# Mutational analysis of a nanobody against a DUF4399 domain-containing protein

The target is a DUF4399 domain-containing protein: MLKATILTASLSAFALPAFADNHDHGDQMAMRTPAPEGAEVYLISPADGATVSNPMTFRFGARGIGIAPAGIDASDTGHHHLLINVDPEEVDFSQSLPSDDRHRHFGGGQTEATLELPAGTHTFMLVMGDHFHIPHDPPIMSQPITVTVE

The starting nanobody, numbered sequentially rather than by an antibody scheme, is: EVQLVESGGGLVQPGGSLTLSCAASGFIFSARAMAWYRQAPGKKRELVAGISGSTRTRYMDSVKGRFTISRDNAKNSVYLQMNSLRAEDTAVYYCATDRDDPNDPDTWWERVLWGQGTLVTVSS

Structure prediction before any mutation:
Amino acid sequence: MLKATILTASLSAFALPAFADNHDHGDQMAMRTPAPEGAEVYLISPADGATVSNPMTFRFGARGIGIAPAGIDASDTGHHHLLINVDPEEVDFSQSLPSDDRHRHFGGGQTEATLELPAGTHTFMLVMGDHFHIPHDPPIMSQPITVTVE
Amino acid sequence: EVQLVESGGGLVQPGGSLTLSCAASGFIFSARAMAWYRQAPGKKRELVAGISGSTRTRYMDSVKGRFTISRDNAKNSVYLQMNSLRAEDTAVYYCATDRDDPNDPDTWWERVLWGQGTLVTVSS
Repeated sequence: MLKATILTASLSAFALPAFADNHDHGDQMAMRTPAPEGAEVYLISPADGATVSNPMTFRFGARGIGIAPAGIDASDTGHHHLLINVDPEEVDFSQSLPSDDRHRHFGGGQTEATLELPAGTHTFMLVMGDHFHIPHDPPIMSQPITVTVE
Repeated sequence: EVQLVESGGGLVQPGGSLTLSCAASGFIFSARAMAWYRQAPGKKRELVAGISGSTRTRYMDSVKGRFTISRDNAKNSVYLQMNSLRAEDTAVYYCATDRDDPNDPDTWWERVLWGQGTLVTVSS
């Protein structure tokens, strides 16, 4: 009955109210940032079905959303994450995306990257992440592409 | 150069409380978003709570209403107040921030800097 109100942070709210606005709903926010209406992310290159050699260069696009570095809490912004050989069904959209060989963060706000990958067929997909590397709600994701590396 | 040192972990009974602290050095703290992550044995490391330089906060759903993240820019410190602790909160807790090296391109794939962690055990 009164469980949620008792979970108010006892005294830990020591200095938090200074910058909250009315749209933040007090001392708690949902984990995920709302996606701007019409936001899109896409790979400009390489093209789906391309054959490339190392080192290979990716170019990232965005529409309807601004690019900001990780850690910058600005409305309607994010930064690119490149998912390599990741099935979309594997992604936990309620959490910060991993940072590893299959989940590359471009937290400086870069829109190009040059990588070396093993020879063979790879899949690539972009996901926008907010300032904590959490995908927006709904997720802003590209179509997966398949690229062959020689 | 960048240093994050967590403290405040320990053994606590279910329903209890702990305050975690993280002392930071080697970067301009007040502008930087800070976060707490946790990792239980055999589980993936997960974001628990984050706080931006403008002090906007984020929480994973399972801790919302129980945990509060805060920062003290004068002390270069970030805190996690944990209330109503449950057995599933048992984990090593890590203070974290993003790497801030303009000469280190993201092709090195090291994005998040971690402290050494502090163990929280919730057990009856």

All structures and outcomes described here are computed predictions, and none has been confirmed by experiment.

## Trp108Ser

Trp108, in the binder's CDR3 loop, makes no consistent contact with the target. When Trp108Ser is evaluated, the result is a tighter predicted binder than the starting design. Ser108 only grazes the target, but binder Trp109 now rests against target Asp100, and binder Glu110 hydrogen bonds to the backbone of target His105 and Gly107. Removing the bulky ring probably lets these neighbours settle. This design becomes the template, the best so far, on which further mutations are made.

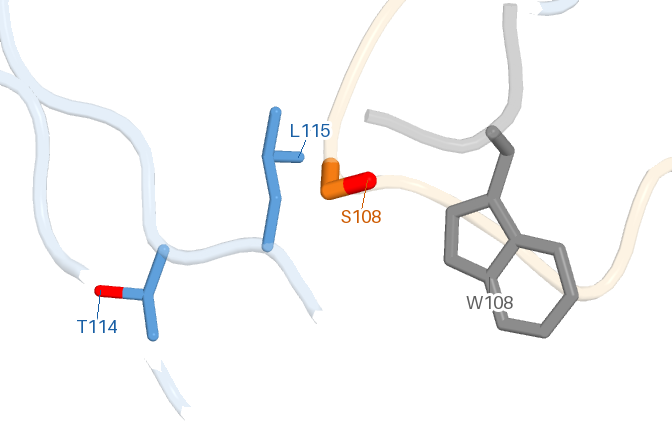
Trp108Ser near target Thr114 and Leu115, with the old side chain gray, the new one orange and target residues blue. The close-ups each come from a single predicted structure, whose polar contacts are dashed; some don't hold up in repeat predictions, and the text doesn't count them.

## Ser52Arg

Ser52 in CDR2 lightly touches target Asp73, His131 and Phe132. Introducing Ser52Arg greatly decreases predicted affinity, and the template is kept. No reliable pose emerges, so the new contacts are unknown. Arginine may be too large for this position, despite the acidic residue nearby.

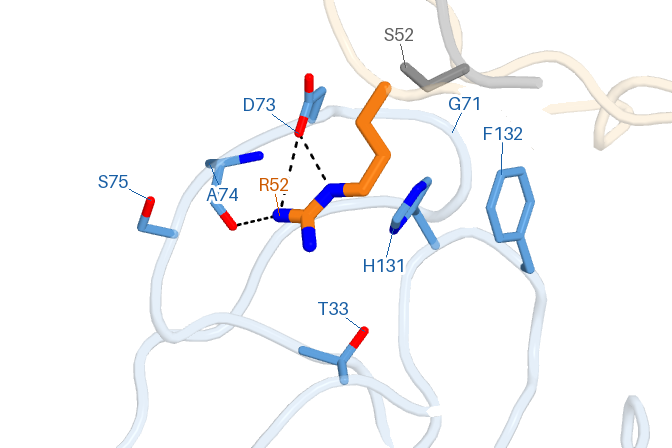
Ser52Arg beside target Asp73, His131 and Phe132.

## Asp98His

Asp98 in CDR3 skims target Ala70, Gly71, His131 and His133. With Asp98His, the binder is expected to bind far less tightly, and the mutation is dropped. The complex cannot be placed with confidence. A small acid plausibly suits this histidine-bearing surface better than another imidazole ring does.

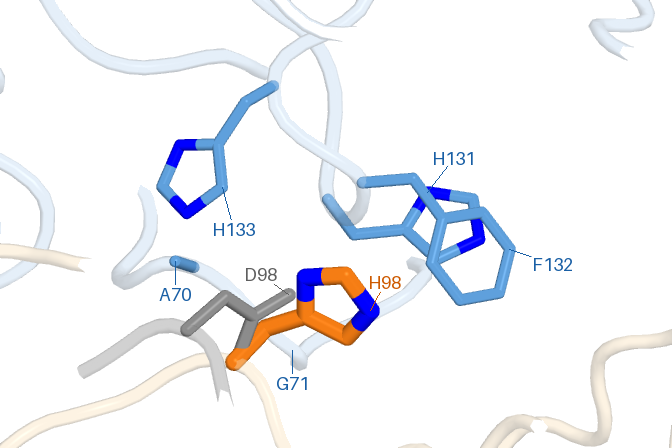
Asp98His with target Ala70, Gly71, His131 and His133.

## Glu110Thr

Glu110 in CDR3 pairs its backbone with that of target His105 and hydrogen bonds to the backbone of target Gly107 and Gly108. The design carrying Glu110Thr is predicted to far outperform the template, and replaces it. Thr110 keeps the bonds to His105 and Gly107, and adds packing and another hydrogen bond at His105, although binder Val112 loses its bond to target Ser99. Threonine favors an extended backbone, which probably suits pairing with this target strand.

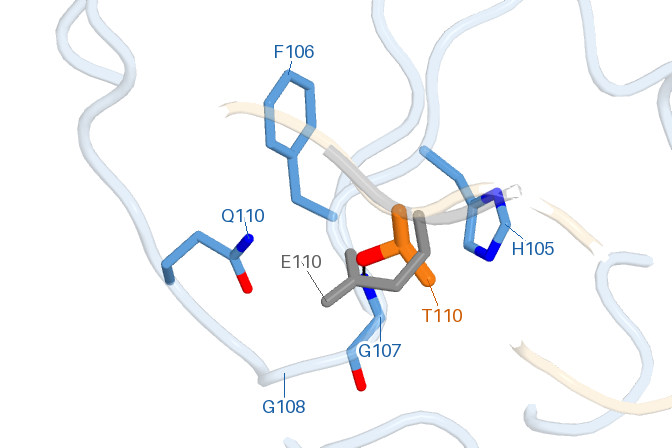
Glu110Thr alongside target His105, Phe106 and Gly107.

## Arg58Trp

Arg58 in CDR2 packs against target Met29, Met31 and Phe132, hydrogen bonds to Ala30, Met31 and Thr33, and forms a salt bridge with Asp130. Arg58Trp has little effect on predicted binding, so the template stands. The tryptophan lies against target Ala30, Phe132 and Ile134, and this nonpolar contact may offset the lost polar bonds.

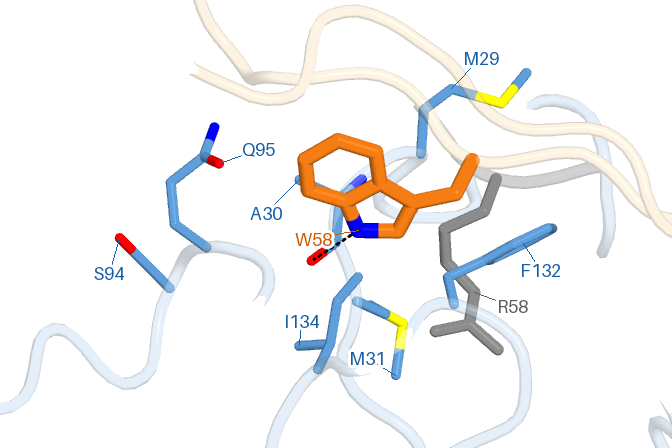
Arg58Trp among target Ala30, Met31, Phe132 and Ile134.

## Asp98Ser

In the current template, binder Asp98 hydrogen bonds to target His105 and His133. The likely effect of Asp98Ser is that binding gets much weaker, and aspartate is retained. The variant has no dependable pose. Since a small replacement fares as poorly as histidine, loss of the carboxylate is a better explanation than crowding.

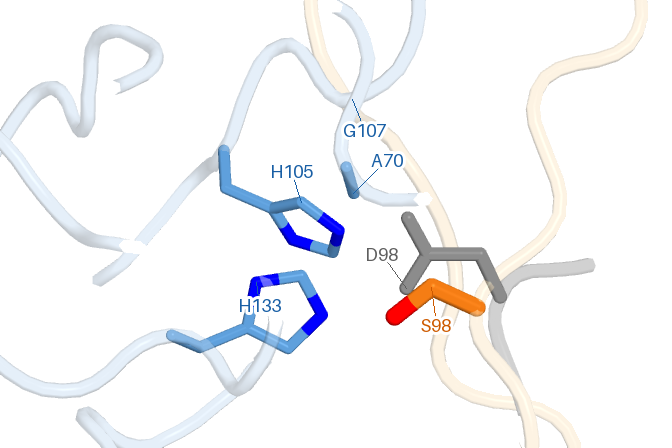
Asp98Ser laid onto the template's pose, near target His105 and His133.

## Arg56Gly and Trp109Glu

Arg56 in CDR2 forms a salt bridge with target Asp73, while Trp109 in CDR3 lies against target Asp100, Arg104 and Phe106. Evaluated together, Arg56Gly and Trp109Glu give a much looser predicted binder, and neither is kept. Gly56 hardly reaches the target, whereas Glu109 still contacts Arg104 and Phe106 and gains a salt bridge to Arg104. The pose shifts, and binder Asp98 loses its hold on target His105. The new charge pair evidently cannot repay these losses, though either mutation could be responsible.

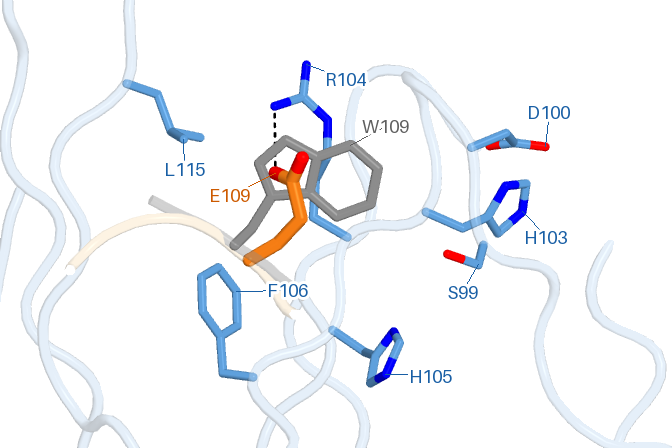
Trp109Glu facing target Asp100, Arg104 and Phe106.

## Thr55Lys

Thr55 in CDR2 just brushes target Asp27. Introducing Thr55Lys leaves predicted affinity essentially unchanged, and the template stays. The lysine finds no steady partner despite the acidic residues in this stretch of the target, which suggests that the position contributes little.

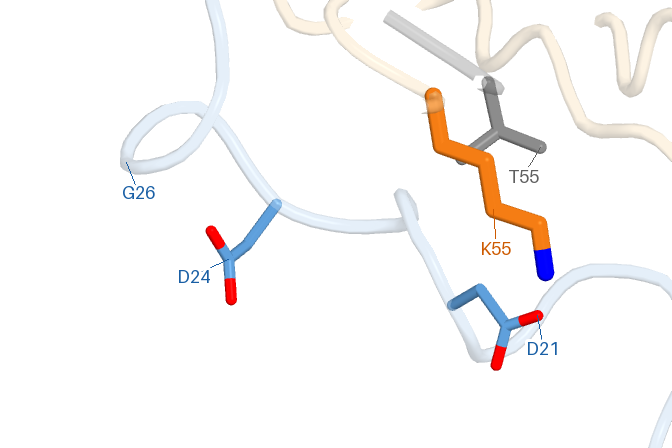
Thr55Lys with target Asp21, Asp24 and Gly26.

## Ala33Tyr and Gly53Ile

Ala33 in CDR1 contacts target Phe132, and Gly53 in CDR2 has no stable partner. With Ala33Tyr and Gly53Ile, the binder is expected to bind more tightly, and this design becomes the template. Tyr33 covers target Ala70, Gly71 and Phe132 and hydrogen bonds to His133. Ile53 packs against target Gly71 and Ile72 and pairs its backbone with Gly71. Both larger residues appear to fill unused space along the same loop, and their contributions cannot be separated.

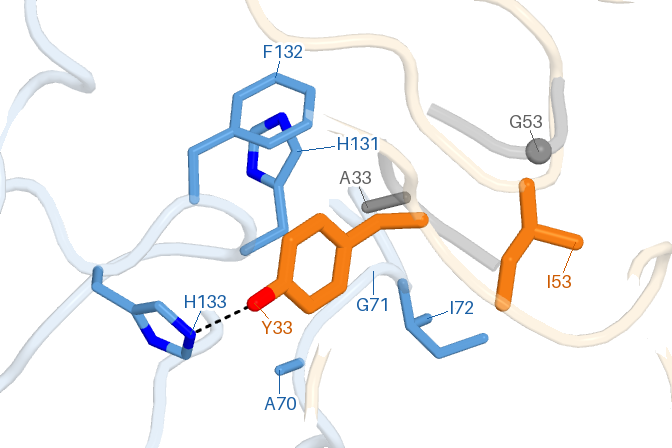
Ala33Tyr and Gly53Ile around target Gly71, Ile72, Phe132 and His133.

## Arg56Ala

Binder Arg56 still forms its salt bridge with target Asp73. The design carrying Arg56Ala roughly matches the template in predicted binding and is not adopted. Ala56 scarcely touches Asp73, so the salt bridge seems dispensable, perhaps because water competes for it. This points toward Trp109Glu as the cause of the earlier paired loss, although glycine and alanine need not behave alike.

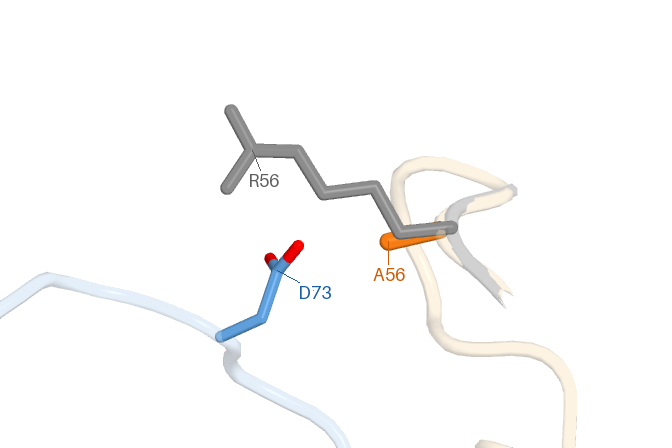
Arg56Ala opposite target Asp73.

## Asp98Asn and Arg111Tyr

In CDR3, Asp98 bridges target His105 and His133, while Arg111 grazes target Ser99 and His105. The combination of Asp98Asn and Arg111Tyr sharply weakens predicted binding and is discarded. No trustworthy pose is obtained. Asparagine preserves the shape of aspartate without its charge, so the result fits a need for the carboxylate, but the tyrosine may also contribute.

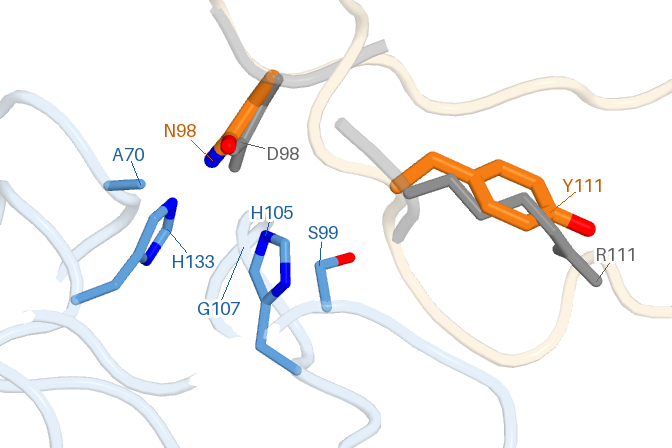
Asp98Asn and Arg111Tyr laid onto the template's pose, near target Ser99, His105 and His133.

## Ser54Tyr and Tyr59Leu

In CDR2, Ser54 lightly contacts target Asp73, and Tyr59 shares a backbone hydrogen bond with target Ala30. The expected effect of Ser54Tyr with Tyr59Leu is that binding gets neither stronger nor weaker, so the template remains. Both new residues make only marginal contact. Binder Met60 gains packing against target Gln95 and Ile134 while binder Leu47 and Ser52 each lose some, and these changes may cancel.

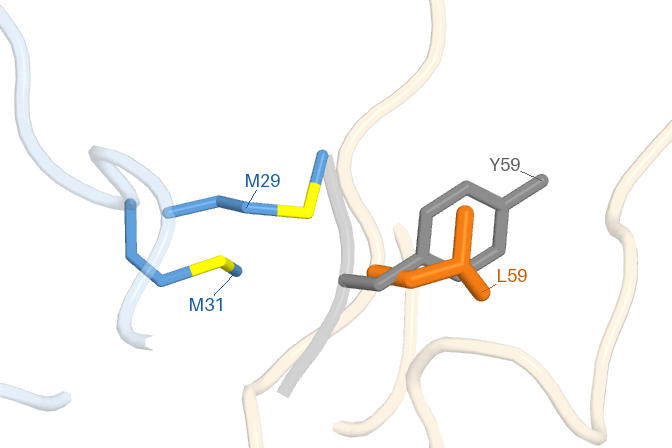
Tyr59Leu near target Met29 and Met31.

## Gly50Asn and Ser52Arg

Gly50 and Ser52 in CDR2 both adjoin target Phe132, the glycine only faintly. Evaluating Gly50Asn with Ser52Arg yields a far looser predicted binder, which is set aside. Its pose is too uncertain to interpret. Ser52Arg was already damaging alone, so crowding near Phe132 could suffice, and the effect of Gly50Asn remains unknown.

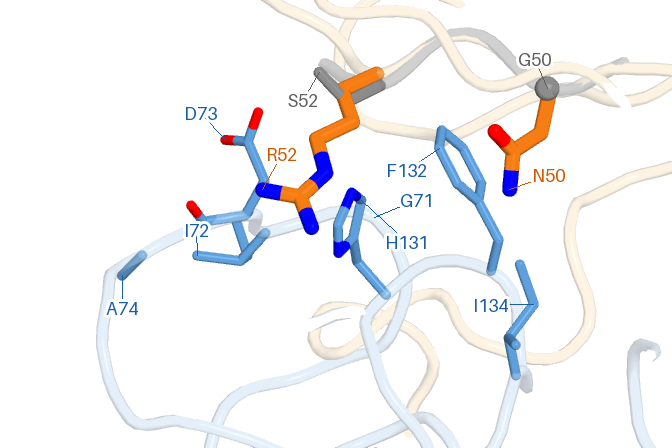
Gly50Asn and Ser52Arg laid onto the template's pose, near target Asp73, His131 and Phe132.

## Tyr59Phe and Ser108Gly

Binder Tyr59 bonds through its backbone to target Ala30, and binder Ser108 skims target Phe106 and Ala113 to Leu115. Introducing Tyr59Phe and Ser108Gly leaves modelled affinity about the same, and the template is unchanged. Both positions keep these contacts, suggesting that neither hydroxyl is needed. Binder Pro102 and Asn103 gain hydrogen bonds to target Gln110, while binder Thr110 loses one to target His105.

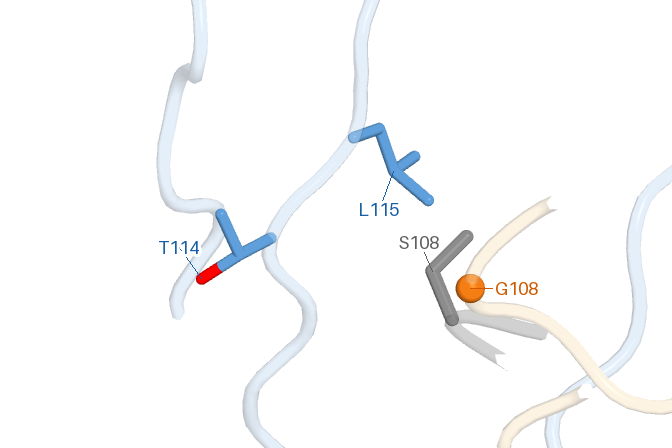
Ser108Gly in the double mutant, beside target Thr114 and Leu115.

## Ser108Gly

Here binder Ser108, with its light contact along target Ala113 to Leu115, is changed alone. With Ser108Gly, the binder is expected to bind about as tightly, and serine stays. The bonds to target Gln110 appear again, so they follow from the glycine, yet bring no evident gain. Either small residue seems adequate where tryptophan was less favorable.

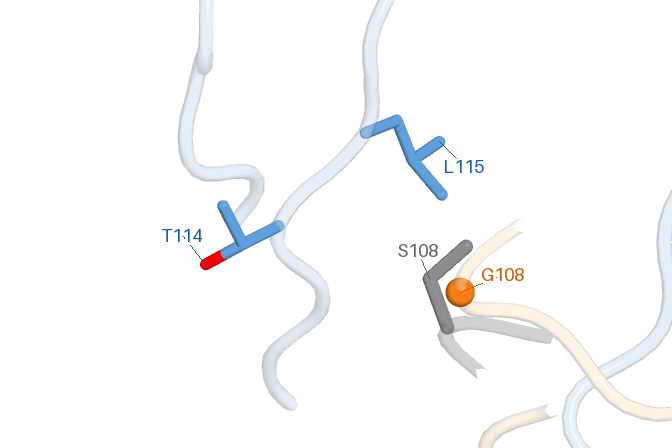
Ser108Gly alone, beside target Thr114 and Leu115.

## Ile51Asp and Ile53Tyr

In CDR2, Ile51 grazes target Phe132, while Ile53 sits against target Gly71 and Ile72. The design carrying Ile51Asp and Ile53Tyr underperforms the template in predicted binding and is dropped. Tyr53 loses the packing and the backbone bond to Gly71, Asp51 remains marginal, and binder Arg58 loses its salt bridge to target Asp130. The ring may fit poorly, or a charge at the normally inward-facing position 51 may unsettle the loop.

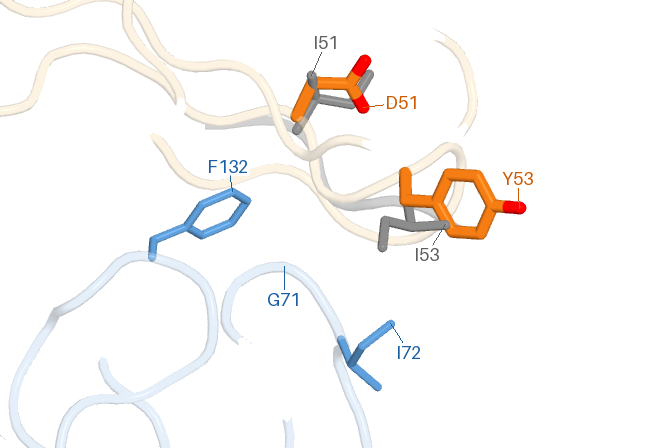
Ile51Asp and Ile53Tyr with target Gly71, Ile72 and Phe132.

## Trp109Asn

Binder Trp109 spreads across target Asp100, Arg104 and Phe106. Trp109Asn weakens predicted binding, so tryptophan is kept. Asn109 retains contact with Arg104 and bonds to the backbone of target His105, but gives up the other packing. Binder Asp98 and Thr110 each lose a hydrogen bond to His105, and a new salt bridge from binder Arg111 to target Asp101 does not compensate. As the design with Glu109 also suggests, the broad ring probably helps hold CDR3 in place.

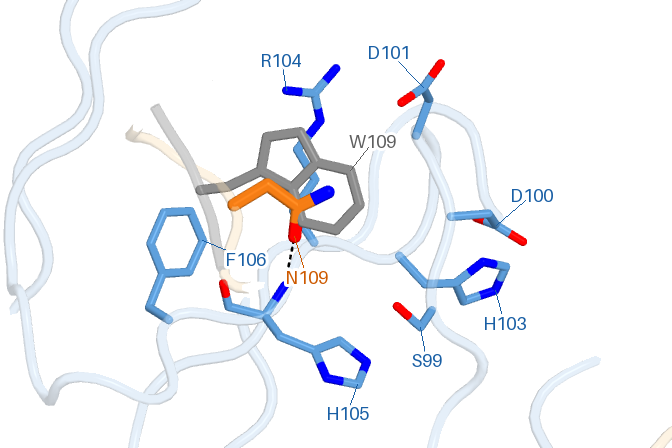
Trp109Asn facing target Asp100, Arg104, His105 and Phe106.

## Ile53Val and Arg58Tyr

Binder Ile53 engages target Gly71 and Ile72, and binder Arg58 engages target Met31, Thr33, Asp130 and Phe132. The predicted effect of Ile53Val with Arg58Tyr is that binding gets weaker, and neither is adopted. Val53 preserves the isoleucine's contacts. Tyr58 rests on target Phe132 and Ile134 without the arginine's polar bonds, and binder Tyr59 loses its bond to target Ala30. This implicates Arg58Tyr only tentatively, since tryptophan was tolerated there and neither mutation is tested alone.

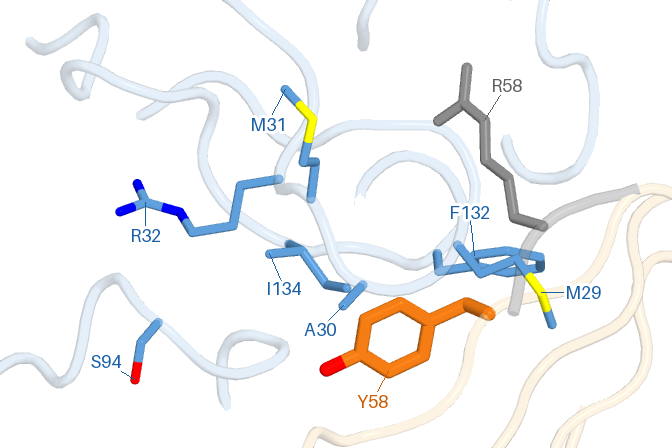
Arg58Tyr among target Met31, Phe132 and Ile134.

## What the predictions favor at this target

The best design overall carries Ala33Tyr, Gly53Ile, Trp108Ser and Glu110Thr, and is predicted to bind far more tightly than the starting nanobody: EVQLVESGGGLVQPGGSLTLSCAASGFIFSARYMAWYRQAPGKKRELVAGISISTRTRYMDSVKGRFTISRDNAKNSVYLQMNSLRAEDTAVYYCATDRDDPNDPDTSWTRVLWGQGTLVTVSS

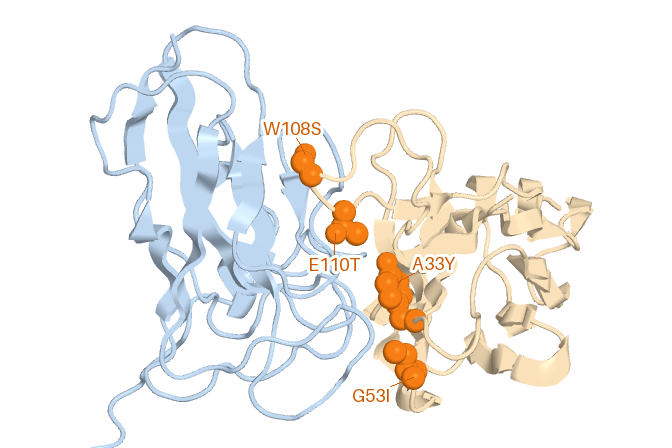
The final complex, with the target pale blue, the binder pale orange and the mutated side chains as orange spheres.

The predictions favor a CDR3 fitted closely to the target strand around His105. On the binder, this calls for aspartate at 98 to bridge target His105 and His133, a broad aromatic at 109 over target Arg104 and Phe106, threonine at 110 for backbone pairing, and a small residue at 108.

A second patch surrounds target Gly71, Ile72 and Phe132. Here the predictions favor binder Tyr33 and Ile53 together, with a small residue at 52. Binder Arg58 links this patch to target Thr33 and Asp130, although tryptophan serves about as well in an earlier template. Binder positions 54, 55 and 59 tolerate the replacements tried, and 56 accepts alanine.

The changes to avoid in the binder are replacing Asp98, placing arginine at 52, and exchanging Trp109 for a smaller polar residue, along with the pairs Ile51Asp with Ile53Tyr and Ile53Val with Arg58Tyr. Across these designs, a new salt bridge or hydrogen bond does not by itself ensure tighter predicted binding, and the gains come where closer packing and backbone pairing appear together.